# Helical minibinder design against a Bacillales DUF3870 protein

The surface covered by this binder is a set of β-strands and their bordering loops, where aliphatic side chains mix with threonines and tyrosines and charged residues lie around the edge. It belongs to a DUF3870 domain-containing protein from Bacillales, and the sequence used may be just one domain of that protein.

Target sequence: MEELNTVLVTGYSKAPQGTSMYEVYKHAGIVLEVDLISHKIVGVEFTFVAALTKNFFERLLIGYQLDHGLEPLIQRIQSHYFAPSQQAIIVALQSAVQRYWDLLEKQK

The starting design was an 82-residue minibinder with three helices.

Starting sequence: SVDLEEGVEMLKRAVEIYYKYRGRMSAETRKKLFRTFFLGVMFKDAYKEYEENGTEEDLRELEEVWREFKRVYREFIRMVEN

The two are predicted to dock like this:
């Protein structure tokens, strides 16, 4: 258990007005746990309170290798998640992934 | 008032707790932890923004997120420490 081969990174964007995220938070937030060796997403958390939504995104995101670029992942979200928060979640995801790469750059 | 060093230490403690107890947290505790972590990162970002631009709106946002971060962190620590 001494091997900490993952990091937690956070991304967020402004939540769309009229969504439950905006009513609770002004920002749509995502936390990713990413494996440093494989660059795979191994965990996902949201500022959302709905368990079904979290489980759905876990099925879409877990296991994806970030070094393959984000376009396929964005297309999965666009094709399977039809809600007012779609774009906010995409921006939050992009932000978290950029923070991941920035973190790795600093640790060299 | 806003204290960056205190905020950084709070965030580090939340991350340490996550790795110490991952897989052994209740769903409720886990939600509070990630809310704490999210707010801590927002706090650091808001601090940087205010430091760089210095607007009244940046200060107001920074103070708001600092208050919420502290409140949620304290709730989280109480949950973990019994």
């Amino acid at each position: 258990m001494e091997e900490l081969n993952t990091v937690l990174v956070t991304g967020y964007s402004k939540a769309p007005q009229g969504t439950s995220m905006y009513e609770v938070y002004k920002h749509a937030g995502i936390v990713l746990e990413v494996d440093l060796i494989s660059h795979k997403i191994v965990g996902v958390e949201f500022t959302f309170v709905a368990a079904l939504t979290k489980n759905f995104f876990e099925r879409l995101l877990i296991g994806y290798q970030l070094d393959h670029g984000l376009e396929p992942l964005i297309q999965r979200i666009q094709s399977h998640y039809f809600a007012p928060s779609q774009q906010a979640i995409i921006v939050a995801l992009q932000s978290a992934v950029q923070r991941y790469w920035d973190l790795l750059e600093k640790q060299k | 008032s806003v204290d960056l060093e205190e905020g950084v230490e709070m965030l580090k403690r939340a991350v340490e707790i996550y790795y110490k107890y991952r897989g052994r947290m209740s769903a409720e505790t886990r939600k509070k932890l990630f809310r704490t972590f999210f707010l801590g990162v927002m706090f650091k970002d808001a601090y940087k923004e205010y430091e760089e631009n210095g607007t009244e709106e940046d200060l107001r946002e920074l103070e708001e997120v600092w208050r919420e971060f502290k409140r949620v962190y304290r709730e989280f620590i109480r949950m973990v420490e019994n």

All structures were computer models, and the effects on binding were predicted from them rather than measured.

At the start, binder helix 1 met the target around Thr6, Leu8 and Glu33. Helix 2 lay across the strands, reaching target Thr10, Tyr12, Val31 and Glu45, and helix 3 formed a salt bridge with target Lys26. Each variant was made from the best design up to that point, called the working design, and compared with it.

## The binder's first loop and the start of helix 2

R24K left predicted binding about the same and was not kept. Binder position 24 lies in the loop after helix 1, and neither arginine nor lysine made lasting contact with the target there. A swap that preserves charge away from the interface had little to alter.

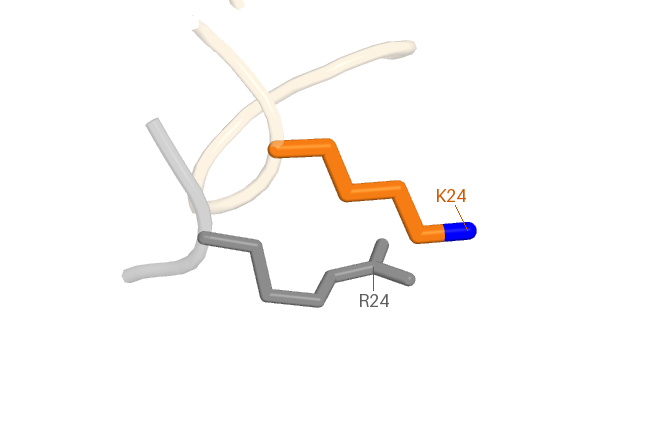
R24K, with no target residue near enough to draw; close-ups show the old side chain in gray, the new one in orange and target residues in blue. Dashes in these pictures mark polar contacts in a single prediction; the text follows the consensus of the predictions, so the two can differ.

R30K also performed on a par with the starting design in silico. Binder Arg30, on helix 2, had formed a salt bridge with target Glu45 while sitting near the like charge of target Lys54. Lysine kept neither interaction, and the hydrogen bond from binder Arg35 to target Tyr25 disappeared too. Relief from repulsion may have offset the lost attraction. Arg30 stayed.

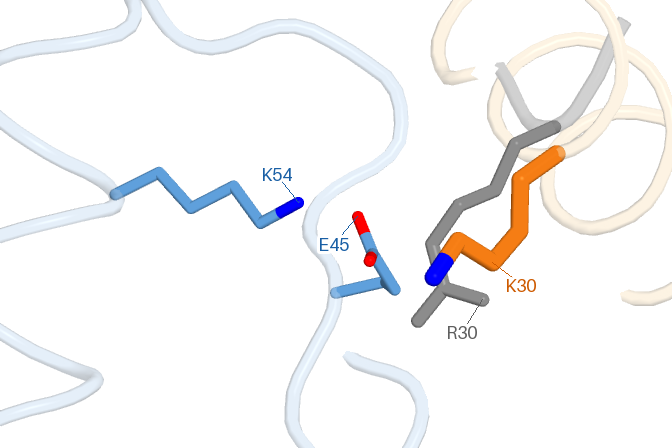
R30K beside target Glu45 and Lys54.

## Helix 1 at the target's N-terminal strand

With Y19F, predicted binding was weaker. Binder Tyr19 had rested against target Leu4 and Leu8 and hydrogen-bonded to Thr6, including its backbone. Phenylalanine still touched the leucines but, lacking a hydroxyl, could not bond to Thr6. The bond from binder Arg35 to target Tyr25 was also absent. The result suggested that the tyrosine's hydroxyl added something its ring could not supply alone.

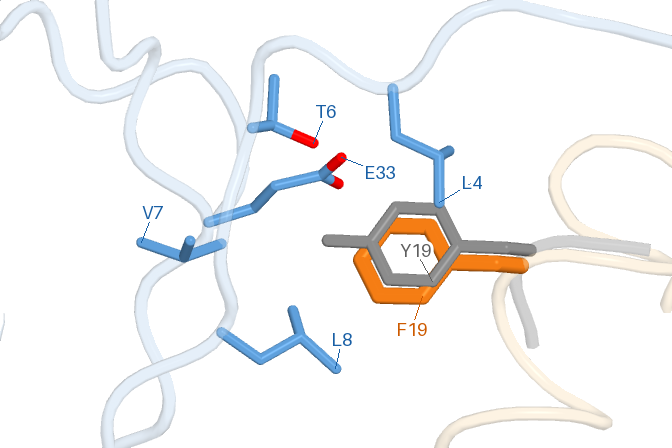
Y19F with target Leu4, Thr6, Val7, Leu8 and Glu33.

Y19W underperformed the working design in silico. Tryptophan retained only the contact with target Leu4, giving up Leu8 and the hydrogen bonding to Thr6, and binder Tyr18 stopped packing against target Glu33. Tryptophan can donate a hydrogen bond, but its ring nitrogen sits in a different place from a tyrosine hydroxyl and apparently could not stand in for it. Tyr19 was retained.

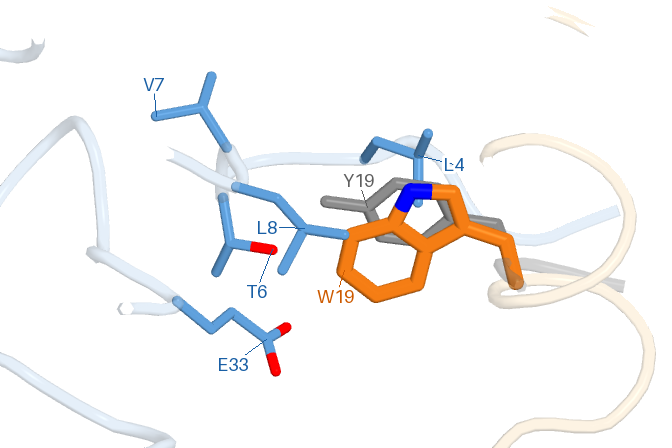
Y19W with target Leu4, Thr6, Val7, Leu8 and Glu33.

## Helix 3 and the target segment around Met21

E61N/E68A gave stronger predicted binding and became the working design. On binder helix 3, Glu61 had only grazed target His27, and Glu68 had made no persistent contact. In the variant, Asn61 lay against target Met21 and Ala68 against Tyr22. Their neighbors joined in: binder Glu64 hydrogen-bonded to target Ser20 and touched Tyr22, while binder Arg71 hydrogen-bonded to Tyr22. On helix 2, Arg35 lost its bond to target Tyr25, and Asp45 lost its packing against target Tyr12.

Glutamate is costly to bury without a partner, so smaller, neutral side chains may have let helix 3 settle against the methionine and tyrosine. Neither mutation was tested alone, and the gain could be assigned only to the pair.

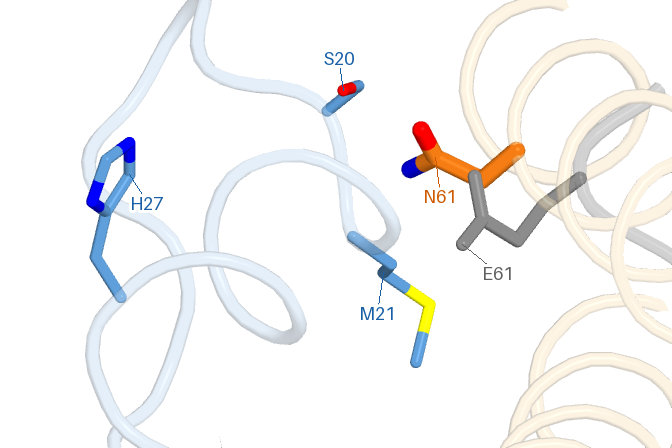
The E61N mutation of the pair, with target Ser20, Met21 and His27.

## Helix 1 and the Leu8–Glu33 patch

V15T weakened predicted binding and was discarded. Neither valine nor threonine at this helix 1 position held a contact with the target, so direct interactions did not explain the result. The losses came elsewhere, as binder Phe34, Phe37 and Ala46 parted from target Leu8, Thr10 and Met21, respectively. A new hydroxyl may have disturbed the binder's own packing and shifted helix 2.

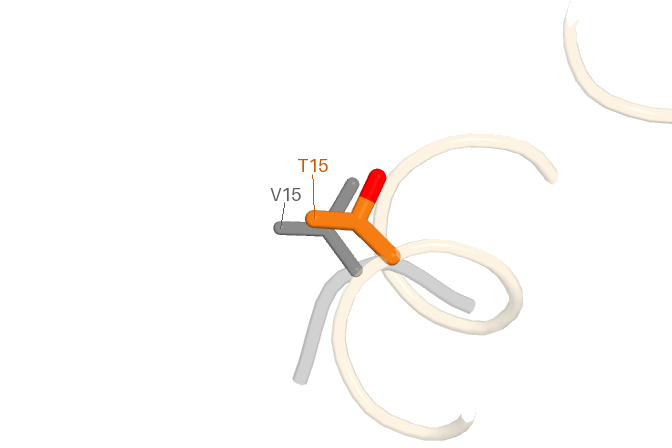
V15T, with no target residue close enough to be shown.

Predicted binding was far weaker with Y18L. Binder Tyr18 had packed against target Leu8 and Glu33 and hydrogen-bonded to the glutamate, whereas leucine kept only Leu8. Binder Tyr19 also lost a hydrogen bond to target Thr6, and binder Phe37 and Ala46 came away from target Val31 and Met21. The return of the bond between binder Arg35 and target Tyr25 did not make up for this. Tyrosine probably suited the site by covering a nonpolar side chain while offering a hydroxyl to the adjacent carboxylate, and it stayed in place.

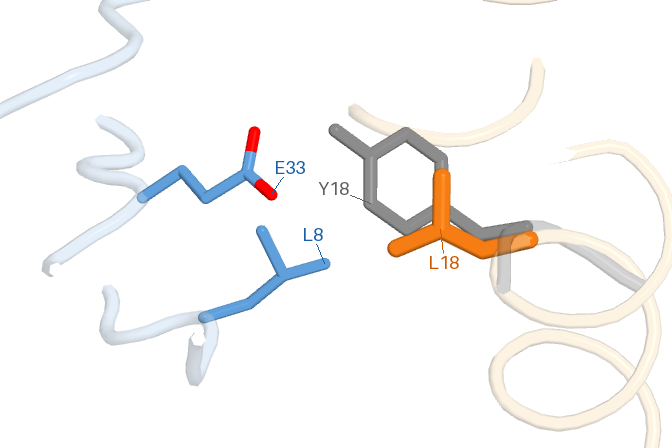
Y18L next to target Leu8 and Glu33.

## The middle of helix 2

F38V outperformed the working design in silico and was carried forward. Binder Phe38 had spread over target Thr10, Tyr12, Tyr25, Gly29, Val31 and Thr47. Valine gave up Tyr12 and Val31 but kept the rest. Elsewhere, binder Tyr19, Val41 and Asp45 gained packing against target Leu8, Arg99 and Tyr12, respectively, while binder Phe34, Phe37 and Ala46 lost theirs with Leu8, Thr10 and Met21.

The side chain that touched less of the target therefore fared better. One plausible reading is that the phenyl ring was too bulky for this spot, and valine let the helix seat more comfortably while still providing a nonpolar surface.

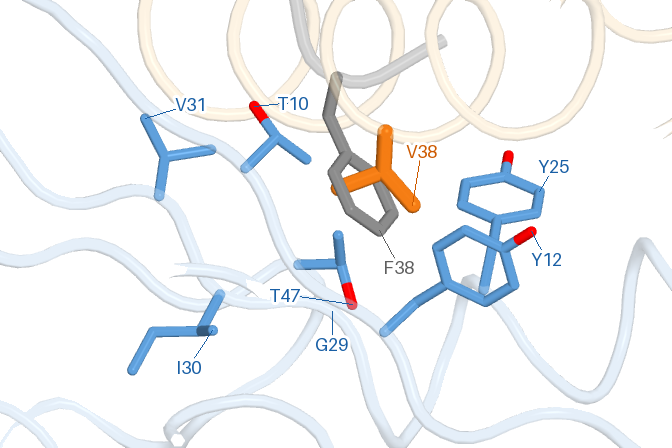
F38V among target Thr10, Tyr12, Tyr25, Gly29, Ile30, Val31 and Thr47.

R35Q made no clear difference to predicted binding and was set aside. Binder Arg35 had lain against target Tyr25 and Thr47, and glutamine reached only Tyr25. Binder Val38 and Met42 also lost touch with that tyrosine. Neither the arginine's charge nor this packing at the rim seemed to be essential.

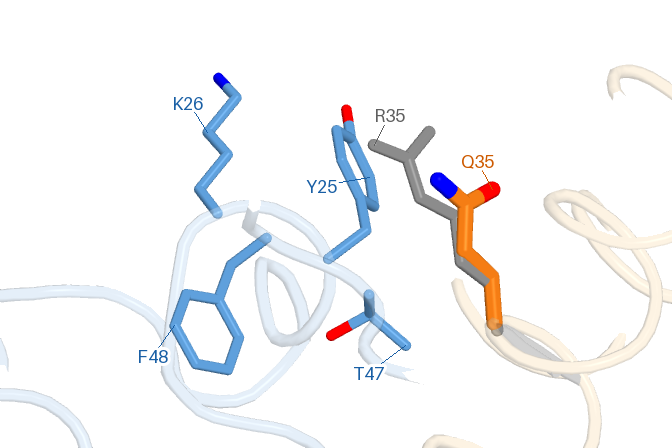
R35Q with target Tyr25, Lys26, Thr47 and Phe48.

## Helix 3 beside Met21

For E64S, predicted binding was essentially unchanged. By this stage binder Glu64 was simply resting against target Met21, and the shorter serine did not maintain that contact. With no salt bridge or hydrogen bond at stake, there was probably little to lose. The working design kept Glu64.

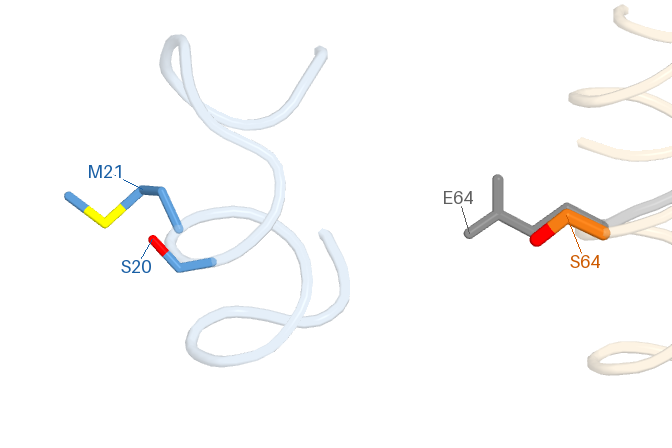
E64S near target Ser20 and Met21.

## Helix 1 at Thr6

Y19N underperformed by a wide margin in silico and was dropped. Asparagine touched target Leu4 but lost the tyrosine's packing against Leu8 and its hydrogen bonding to Thr6. Binder Tyr18 also ceased to pack against target Glu33, as did binder Val38 against target Tyr25. An amide can form hydrogen bonds, but this one was probably too short to reach Thr6, and it offered no ring to cover Leu8.

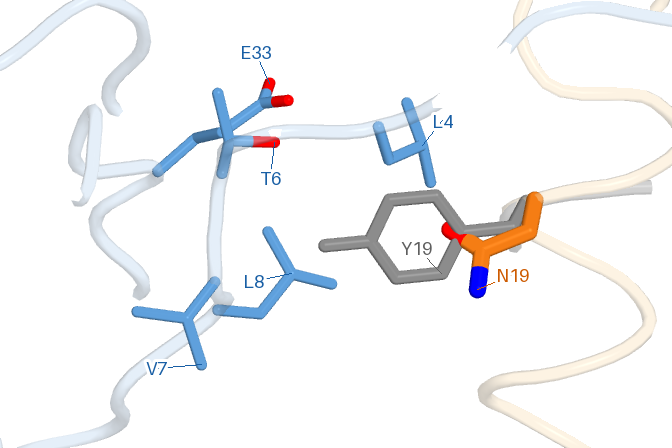
Y19N with target Leu4, Thr6, Val7, Leu8 and Glu33.

## Helix 2 near Tyr12, Tyr25 and Arg99

M42F led to weaker predicted binding, so the methionine stayed. At this helix 2 position, both side chains packed against target Tyr12, Met21 and Tyr25. The difference lay nearby, where binder Leu39 lost target Tyr25 and binder Val65 lost target Met21. Flexible methionine can adapt to an irregular space, whereas a rigid ring may have held these neighbors off the surface.

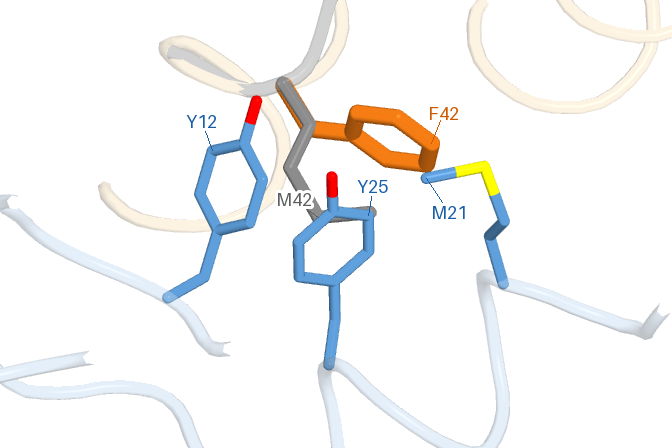
M42F with target Tyr12, Met21 and Tyr25.

R35Q/V41Q roughly matched the working design in silico and was not adopted. Binder Gln35 only brushed target Tyr25 and Thr47, against which the arginine had packed. Binder Gln41 kept the valine's contacts with target Thr10 and Arg99 and extended to Tyr12, while binder Met42 lost Tyr25. Since R35Q alone had been neutral, the result hinted that position 41 tolerated glutamine too.

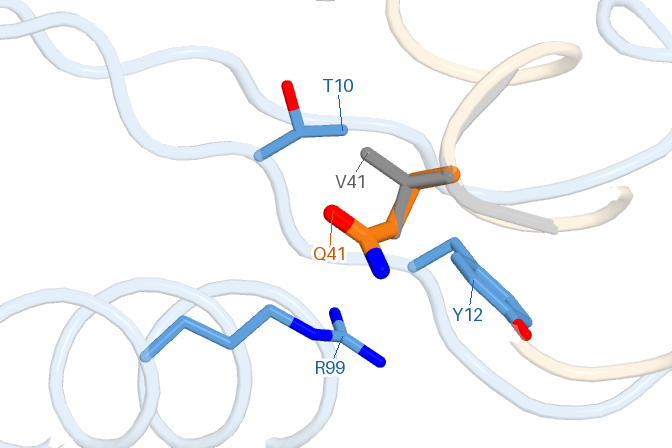
The V41Q mutation of R35Q/V41Q, with target Thr10, Tyr12 and Arg99.

V41Q/E64S likewise left predicted binding where it had been. Binder Gln41 again added target Tyr12 to Thr10 and Arg99, and binder Ser64 only skimmed target Met21, where the glutamate had rested. E64S had been neutral by itself, so there was no sign that a large gain and a large loss were cancelling. Neither mutation was kept.

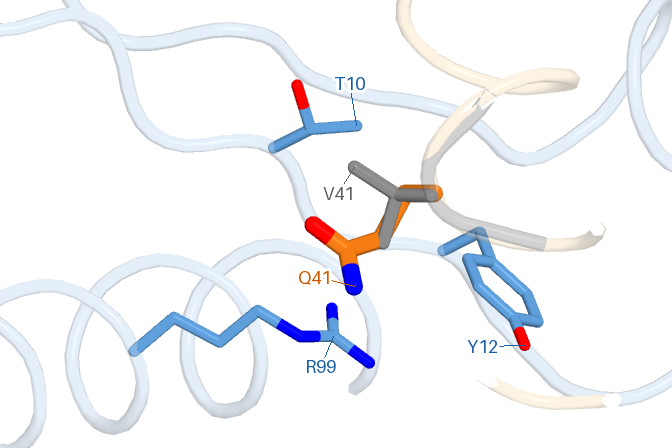
The V41Q mutation of V41Q/E64S, with target Thr10, Tyr12 and Arg99.

## Helix 3 beside Tyr22

R71K had no appreciable effect on predicted binding and was not taken forward. Binder Arg71, which had hydrogen-bonded to target Tyr22 in an earlier model, now made only glancing contact with it. Lysine had no stable contact at all. The swap preserved the charge and removed an interaction that was already marginal.

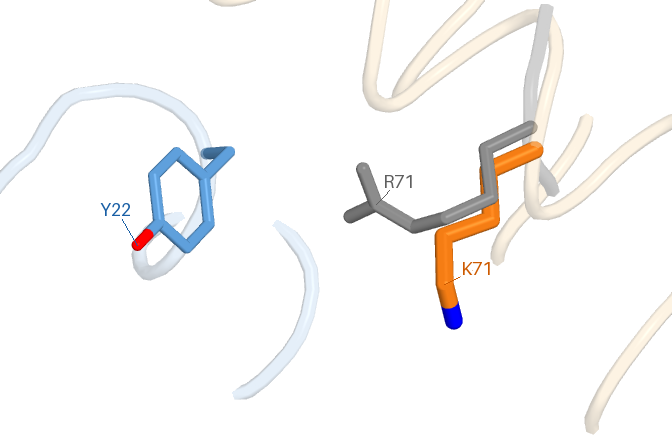
R71K near target Tyr22.

## Helix 2 over the strands

Predicted binding was stronger with F34T, which became the working design. Binder Phe34 had packed against target Val31 and Glu45. Threonine let go of Val31, kept Glu45 and picked up Phe46 and Thr47. A small, partly polar side chain may fit this stretch of target better than a large hydrophobic ring beside a carboxylate. No new hydrogen bond appeared, so the hydroxyl could not be given specific credit. As at binder position 38, a compact β-branched residue was favored over phenylalanine.

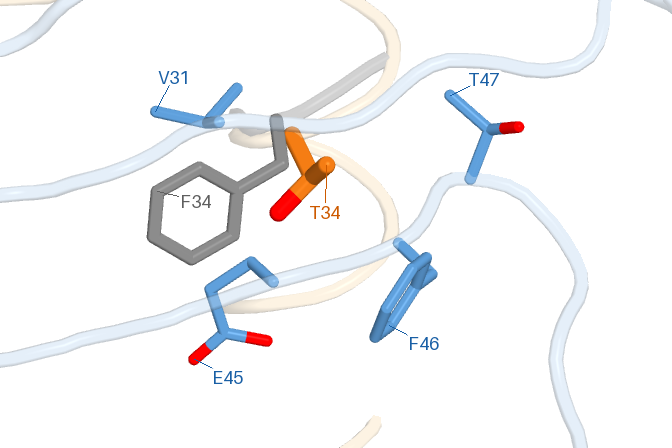
F34T with target Val31, Glu45, Phe46 and Thr47.

V41Q, made alone on this background, was about level with the working design in silico. Glutamine again reached target Tyr12 in addition to the valine's partners, Thr10 and Arg99. That partly polar setting seemed to accept either side chain, and the extra contact brought no evident benefit. Val41 remained.

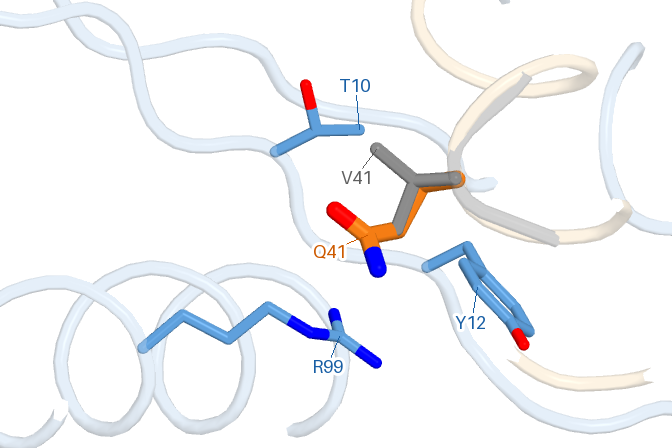
V41Q alone, with target Thr10, Tyr12 and Arg99.

## Helix 1 at Leu4, Thr6 and Leu8

Y19S made predicted binding much weaker and was not kept. Serine held none of the tyrosine's contacts, losing both the packing against target Leu4 and Leu8 and the hydrogen bonding to Thr6. A hydroxyl without the ring to position it was apparently of little use. Across the variants at binder position 19, other aromatics were worse than tyrosine, and short polar residues were far worse.

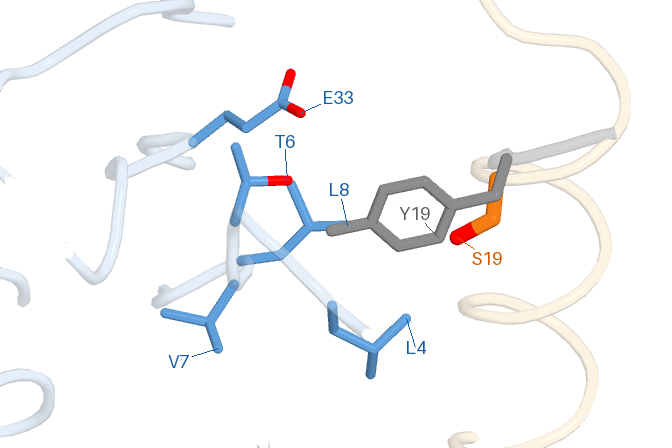
Y19S with target Leu4, Thr6, Val7, Leu8 and Glu33.

## The resulting interface

The best design overall carried F34T/F38V/E61N/E68A. It far outperformed the starting design in silico, and its interface was modelled with confidence.

Final sequence: SVDLEEGVEMLKRAVEIYYKYRGRMSAETRKKLTRTFVLGVMFKDAYKEYEENGTEEDLRNLEEVWRAFKRVYREFIRMVEN

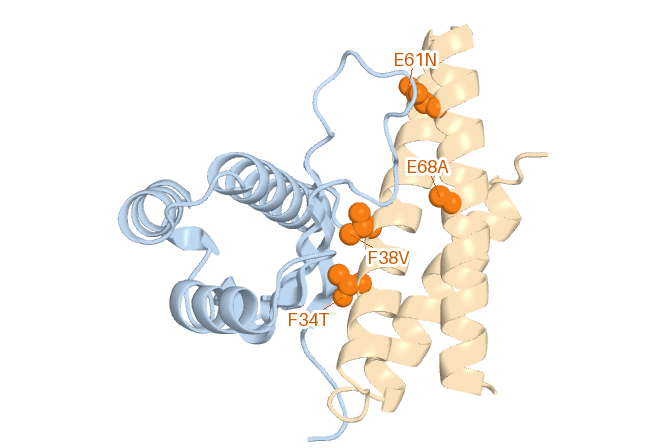
The final complex, with the target in pale blue, the binder in pale orange and side chains that differ from the start as orange spheres.

## What the predictions favor on this target

The predictions favored tyrosine at binder positions 18 and 19. Tyr18 covered target Leu8 and hydrogen-bonded to Glu33, while Tyr19 lay against target Leu4 and Leu8 and bonded to Thr6. Every replacement tried at these positions weakened predicted binding, probably because each site needs both the ring and the hydroxyl at its tip.

Along helix 2, compact side chains were preferred at positions 34 and 38, with threonine against target Glu45, Phe46 and Thr47, and valine over Thr10, Gly29 and Thr47. Flexible methionine suited position 42, near target Tyr12. Binder Phe37 on target Leu8 and Val31, and the salt bridges from binder Arg22 to target Glu33 and binder Asp45 to target Arg99, persisted in the final model but were never tested by mutation.

On helix 3, the neutral pair Asn61 and Ala68 was favored over glutamates, although neither appeared among the final model's main contacts. Binder positions 24, 30, 35, 41, 64 and 71 tolerated the polar substitutions tried, without gaining from them. The predictions argued against phenylalanine at positions 34, 38 and 42, against threonine in place of Val15, and most strongly against trading either helix 1 tyrosine at the interface for a smaller, nonaromatic residue.